Side-chain replacements in a nanobody designed against GbCGDNIH1_0260

The target is the nucleoid-associated protein GbCGDNIH1_0260.

Target sequence: MKNLAGLMKQASQMQAKMGEMQAKLETVEAEGSAGAGMVTVTLNGKGDLRRLHIDPKLADPAETEMLEDLIVAAHNDAKKKIETMAAEEMQKVTGGLNLPAGMKLPF

Starting nanobody, numbered sequentially along the chain: EVQLVESGGGLVQPGGSLRLSCAASGRTSSIKIMGWYRQAPGKGRELVAGIIVKISATGYADSVKGRFTISRDNAKNTLYLQMNSLRPEDTAVYYCAFARSALVGTNADEWDYWGQGTLVTVSS

Computed backbone of the complex, before any changes:
């Protein structure tokens, strides 16, 4: 690595890798579930809802509030998985960097 | 306050069966969902079966579907897990868990009450 020019090249390479990671996150998916699998939600890495599946056993007009709660729980479950996947992908990109405590990258 | 005590674990050969029991005491009228978790050595807790109390609807993890059956006896305040066609990978400590809200997913931290666990070992 050269003096200033080498540091600028490293920064540019990091920026390119971050762009590739962000694009990959749009295509990766994670599934969350609630009610022991009776409701599942699939999110992509950007948090877009891609799929919702509801077990027909939950189709009860008198119990819509319970179904709503299960959907929220499945969504939150998927969101936690996506956040873990994003953190793992960030560690791959930033594995050569020693970021200060509490600092987060922009994605 | 709810207290949960599991029983029925033990050593069994592959292909065998066990029935786990979870005796509940205390104020169980507010419980919305009941479930069985397992934790294999060196791994996190995995929700394997659940039952939604109000409608008696049951759900299962793919790894146990068709082999395990969750049920309850409301008169005895007891939750059961019938485990058939056991495999070595089913070896784990099994926990029952109860939640007062349907706002629970697979994360163990979201469940309100836990038993102490019962060990199931599947080995020849």
């Amino acid at each position: 690595m050269k003096n200033l020019a080498g540091l600028m090249k490293q920064a540019s390479q990091m920026q390119a890798k971050m762009g590739e990671m962000q694009a990959k996150l749009e295509t990766v998916e994670a599934e969350g579930s609630a009610g022991a699998g009776m409701v599942t939600v699939t999110l992509n890495g950007k948090g877009d809802l891609r799929r919702l599946h509801i077990d027909p056993k939950l189709a009860d007009p008198a119990e819509t509030e319970m179904l709503e709660d299960l959907i929220v729980a499945a969504h939150n479950d998927a969101k936690k998985k996506i956040e873990t996947m994003a953190a793992e992908e960030m560690q791959k990109v930033t594995g050569g960097l020693n970021l200060p405590a509490g600092m987060k990258l922009p994605f | 306050e709810v207290q949960l005590v599991e029983s029925g674990g033990g050593l069994v050969q592959p292909g065998g069966s066990l029935r786990l029991s979870c005796a509940a005491s205390g104020r169980t009228s507010s419980i919305k969902i009941m479930g069985w978790y397992r934790q294999a050595p060196g791994k996190g807790r995995e929700l394997v079966a659940g039952i939604i109390v109000k409608i008696s609807a049951t759900g299962y993890a793919d790894s146990v579907k068709g082999r395990f059956t969750i049920s309850r006896d409301n008169a005895k305040n007891t939750l059961y897990l019938q485990m058939n066609s056991l495999r070595p990978e089913d070896t784990a400590v099994y926990y029952c868990a109860f939640a007062r809200s349907a706002l629970v997913g697979t994360n163990a931290d979201e469940w309100d009450y836990w038993g102490q666990g019962t060990l199931v070992t599947v080995s020849s």

All structures and binding effects here are computed rather than measured, and may be mistaken.

Step 1. A102Q lengthens a CDR3 alanine that packs against target L70. The predicted binding call for A102Q is a gain, and it is carried forward. The glutamine rests on target M66 and hydrogen-bonds to D69. Its length and amide group probably suit a helix face where greasy and acidic residues lie together.

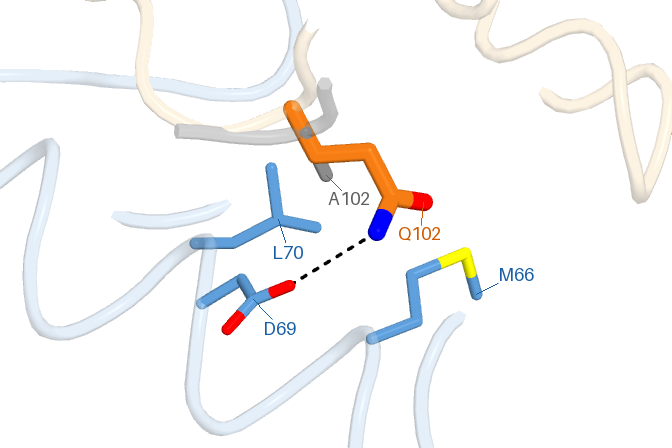
A102Q near target M66, D69 and L70, with the old side chain gray, the new one orange and target residues blue. In every panel, a dashed line is a polar contact in that particular model; the text counts only contacts that most of the models share.

Step 2. T58W replaces a CDR2 threonine that makes a backbone hydrogen bond to target K57. Placed in the best design so far, it shifts predicted binding unfavorably and is dropped. The tryptophan only grazes target M38 and K57, and the bond disappears. The bulky ring may displace the backbone while burying little in return.

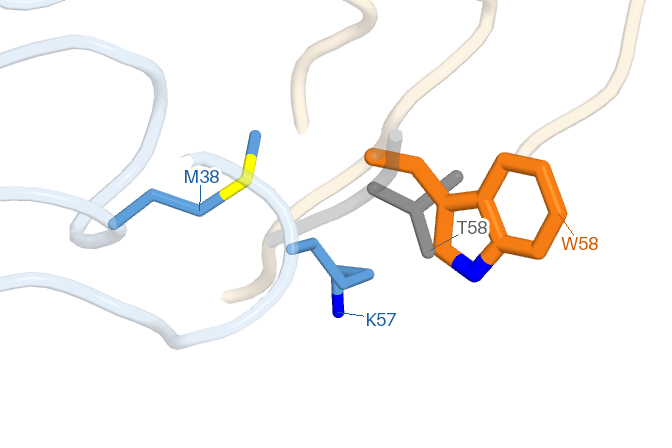
T58W with target M38 and K57.

Step 3. Q102R puts a positive charge on the CDR3 residue that contacts target M66 and D69. Of the two, the best design so far and the variant, neither is predicted to bind better, so glutamine stays. Arginine packs against both residues and forms a salt bridge with D69. Either long polar side chain seems to serve, with no evident advantage from the charge.

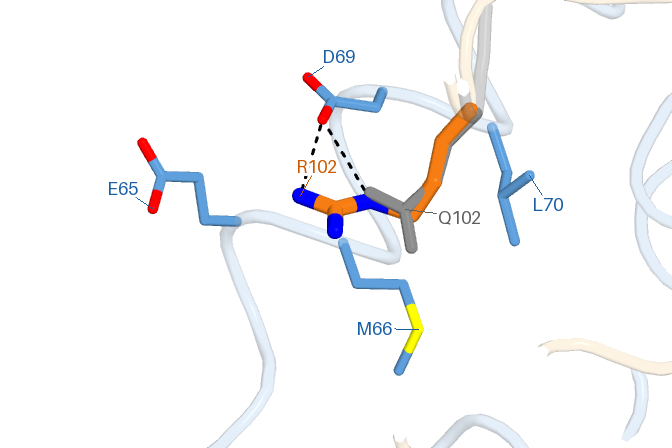
Q102R with target E65, M66, D69 and L70.

Step 4. N107Q extends a CDR3 asparagine that only brushes target D77 and K80. Predicted binding is about flat against the best design so far, and asparagine is retained. Glutamine makes the same marginal contacts, so the extra methylene apparently reaches nothing useful.

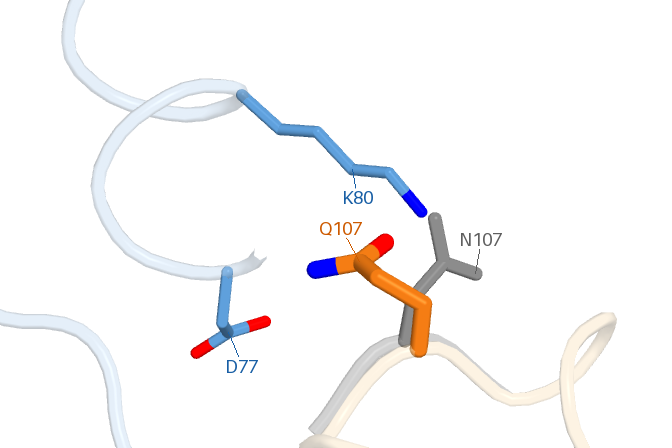
N107Q with target D77 and K80.

Step 5. L103N exchanges a CDR3 leucine lying against target D69 and V72 for a polar residue of similar size. The computed call is a gain, and this variant becomes the best design so far. Asparagine keeps only the D69 contact, and binder Q102 loses its hydrogen bond to that aspartate. Elsewhere, binder V104 gains a backbone-to-backbone hydrogen bond with target G35, binder I33 packs against that glycine, and binder K54 reaches target M66. The benefit may come from the loops settling differently, or from a polar group suiting the nearby acid.

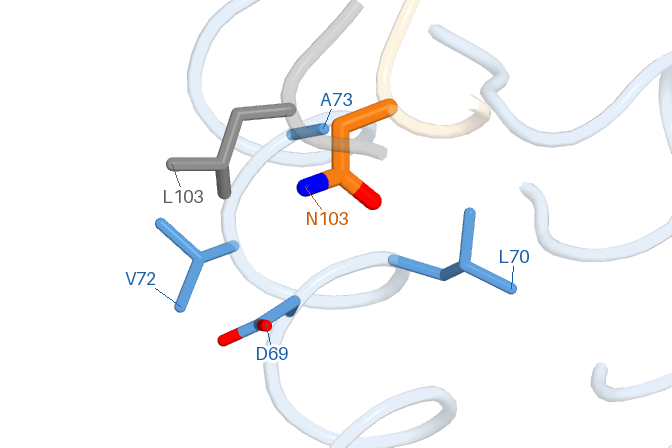
L103N with target D69, L70, V72 and A73.

Step 6. T58Q alters the CDR2 threonine with the backbone hydrogen bond to target K57. In the best design so far, it leaves modelled binding about where it was and is not adopted. The bond persists, which suggests that a flexible glutamine is tolerated here where the bulk of tryptophan is not.

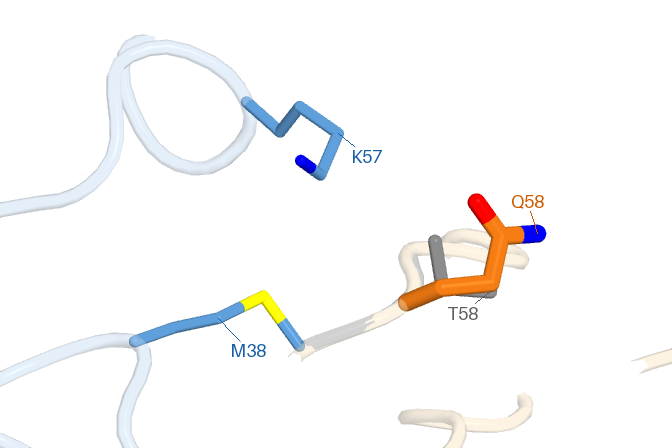
T58Q with target M38 and K57.

Step 7. I33P replaces a CDR1 isoleucine that sits against target G35. Of the two designs, the best so far is predicted to bind far better, and it stands. Proline scarcely reaches target A36, and binder I52, A57 and N103 lose their packing on target M66, M38 and D69, respectively. Binder Q102 and V104 gain backbone bonds to the target's G35–A36 loop, evidently too little to compensate. Proline's constrained backbone may disturb how the binding loops sit together.

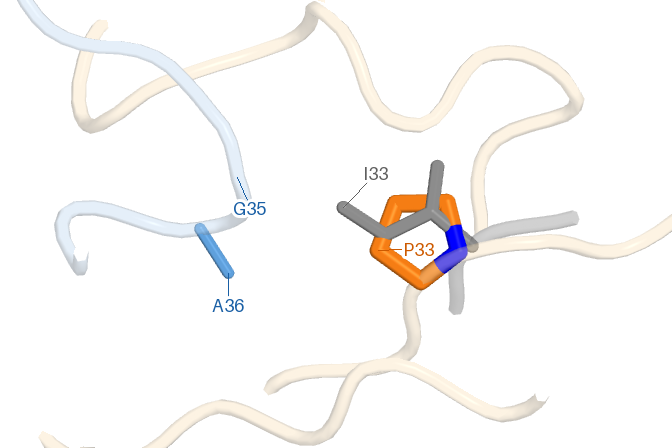
I33P with target G35 and A36.

Step 8. K54M removes the charge from a CDR2 lysine that packs against target E63 and M66 and forms a salt bridge with E63. Predicted binding is sharply down against the best design so far, and lysine stays. Methionine holds only the M66 contact, while binder I52, A57 and N103 also lose some packing. The missing charge pair is the likely cause, since methionine offers similar length but cannot complement a glutamate.

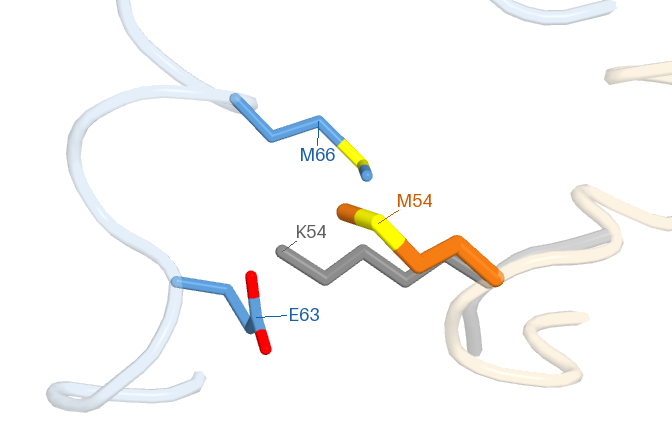
K54M with target E63 and M66.

Step 9. G50W adds a large ring to a CDR2 glycine that hardly contacts target A36 and M38. The predicted call is essentially no change, and glycine is kept. Tryptophan packs against both residues, but binder I33 and I52 come away from target G35, and binder A57 from M38. Despite a few other new contacts, the ring appears mainly to trade one set of interactions for another.

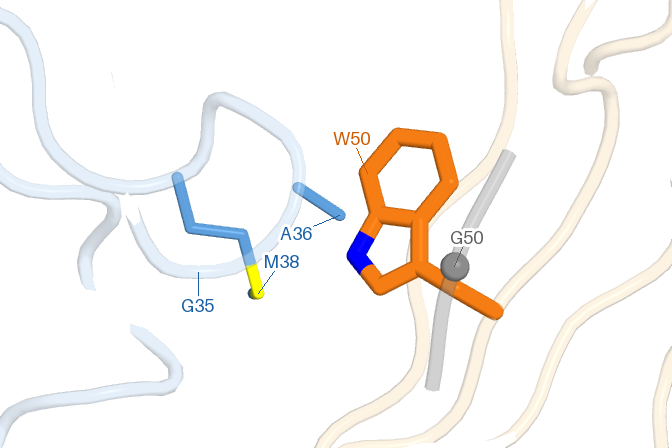
G50W with target G35, A36 and M38.

Step 10. A57G removes a CDR2 methyl group that rests on target M38 and K57. Introduced into the best design so far, it leaves expected binding about level and is not carried forward. Glycine retains only a faint contact with each, suggesting that this packing contributes little.

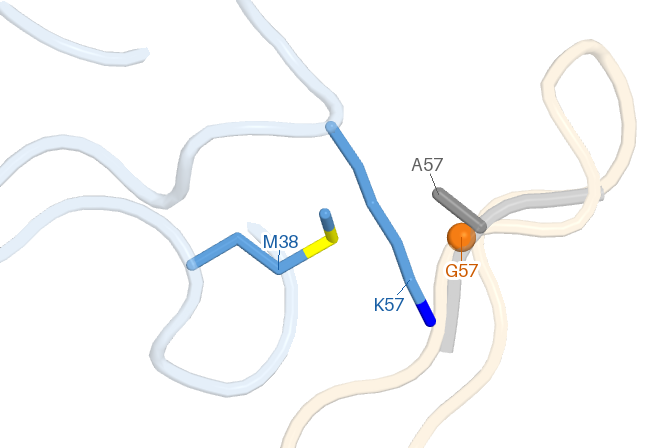
A57G with target M38 and K57.

Step 11. I52P replaces a CDR2 isoleucine nestled against target G35, M38 and M66. Between the variant and the best design so far, the prediction strongly favors the latter, so isoleucine remains. Proline still meets both methionines but not G35. Binder T58 loses its bond to target K57, and binder I33 and K54 lose packing, although binder Y60 gains a backbone bond to target A36. Proline probably reshapes CDR2 and shifts its neighbors.

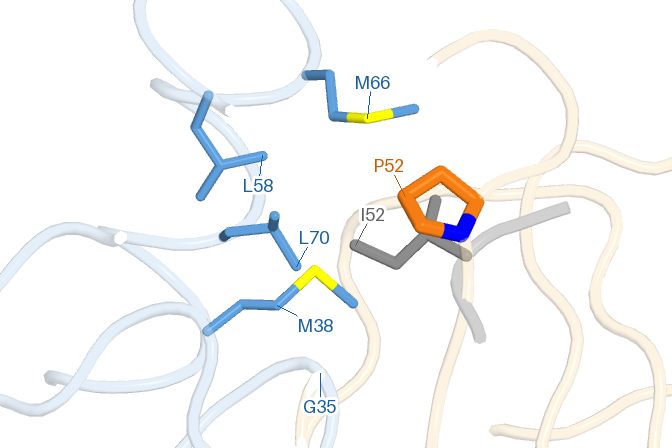
I52P with target G35, M38, L58, M66 and L70.

Step 12. I33F puts an aromatic ring in place of the CDR1 isoleucine on target G35. Modelled binding is down against the best design so far, and the replacement is discarded. Phenylalanine still touches G35, but binder I52 and V104 lose their contacts with it, and binder T106 loses its backbone bond to target D77. The ring may crowd this tight spot. With the proline result, this suggests a need for isoleucine's shape as well as its hydrophobicity.

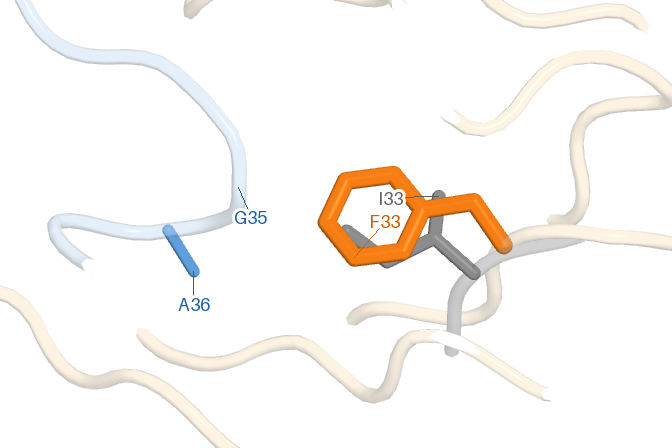
I33F with target G35 and A36.

Step 13. K54G strips away the CDR2 side chain that pairs with target E63 and lies against M66. The computed call is a loss, and lysine again stays. Glycine makes no stable target contact, and the backbone bond from binder T106 to target D77 also goes. Both replacements at this position forfeit the salt bridge, which supports its importance, though the contacts do not clearly explain why methionine fares worse.

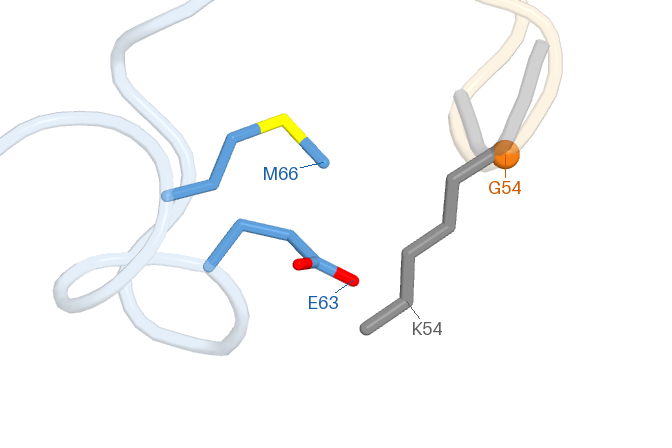
K54G with target E63 and M66.

Step 14. N107S shortens the CDR3 asparagine that now only skims target D77. Added to the best design so far, it moves predicted binding unfavorably and is set aside. Serine skims D77 just as lightly, so the contacts do not account for the loss.

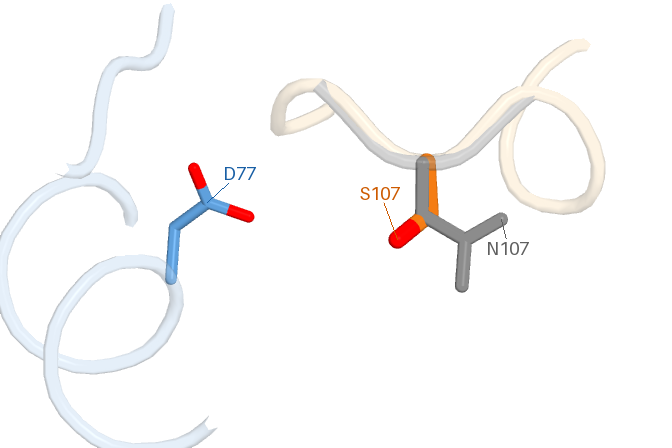
N107S with target D77.

Step 15. N103P replaces the CDR3 asparagine that packs against target D69. Of the pair, the best design so far is expected to be much the stronger binder, and it is retained. Proline leaves D69 and only grazes target A34 and A73. Binder V104 and T106 lose their backbone bonds to target G35 and D77, while binder G105 gains one to S33. The rigid ring likely bends CDR3 out of its favored path.

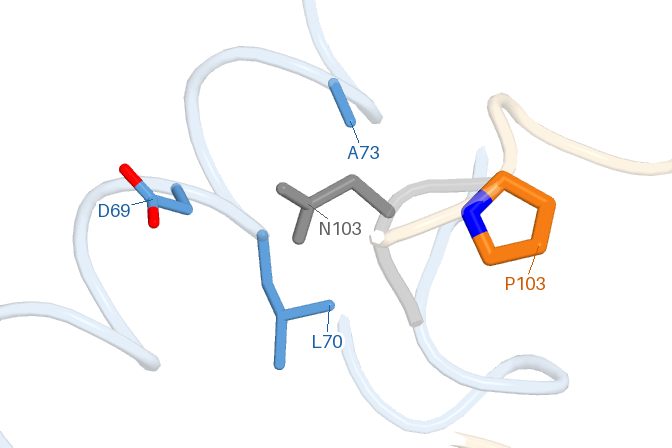
N103P with target D69, L70 and A73.

Step 16. T106Y enlarges a CDR3 threonine that packs against target D77 and hydrogen-bonds to it through both backbone and side chain. Predicted binding is up against the best design so far, and the replacement is kept. Tyrosine leaves D77, makes a backbone hydrogen bond to target S33 and packs against S33, G37 and T40. Binder Q102 and V104 add backbone bonds to target G35 and A36, while binder I52 and A57 give up some packing. Those two bonds also appear with I33P and K54M, so the likelier source of the gain is the broad ring covering small target residues.

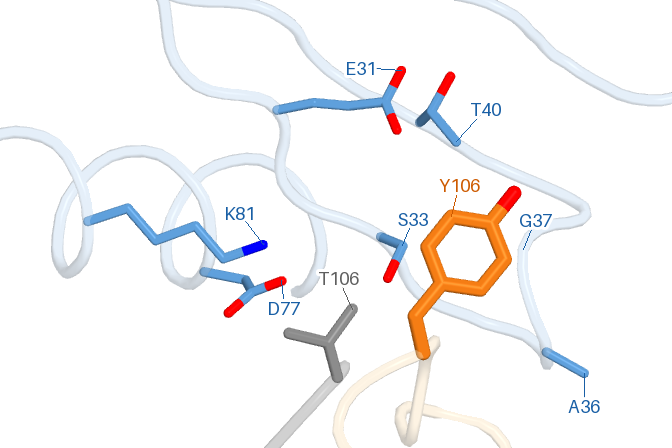
T106Y with target E31, S33, A36, G37, T40 and D77.

The best design overall carries A102Q, L103N and T106Y. It is predicted to bind far better than the starting nanobody, and its interface is modelled with confidence.

Final sequence: EVQLVESGGGLVQPGGSLRLSCAASGRTSSIKIMGWYRQAPGKGRELVAGIIVKISATGYADSVKGRFTISRDNAKNTLYLQMNSLRPEDTAVYYCAFARSQNVGYNADEWDYWGQGTLVTVSS

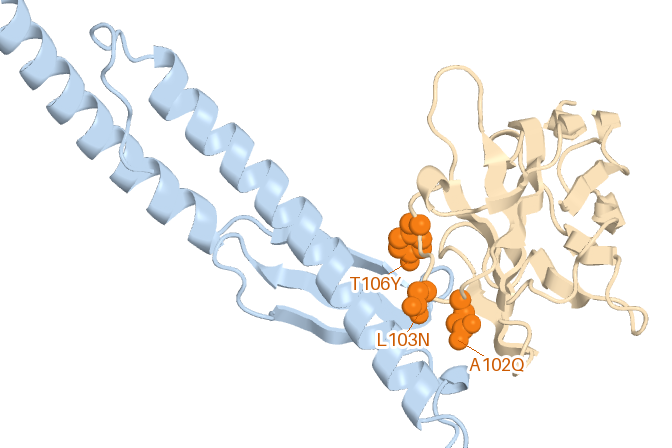
The whole final complex, with the target pale blue, the binder pale orange and side chains that differ from the start as orange spheres.

The predictions favor a binder that closely follows the target's G35–G37 loop, with backbone hydrogen bonds from binder positions 102 and 104. They favor an aromatic tyrosine at 106 over target S33, G37 and T40. Against the target helix running through M66, D69 and A73, they favor a long polar residue at 102, glutamine or arginine, and asparagine over leucine at 103. Binder position 54 is best left as a positively charged lysine facing target E63, and positions 33 and 52 as isoleucines against the target's G35–A36 loop and M38, respectively.

The predictions disfavor proline at binder positions 33, 52 and 103, uncharged residues at 54, bulky rings at 33 and 58, and serine at 107. They are largely indifferent to tryptophan at 50, glycine at 57 and glutamine at 58 or 107, so adding or removing a contact does not by itself change predicted binding to this target.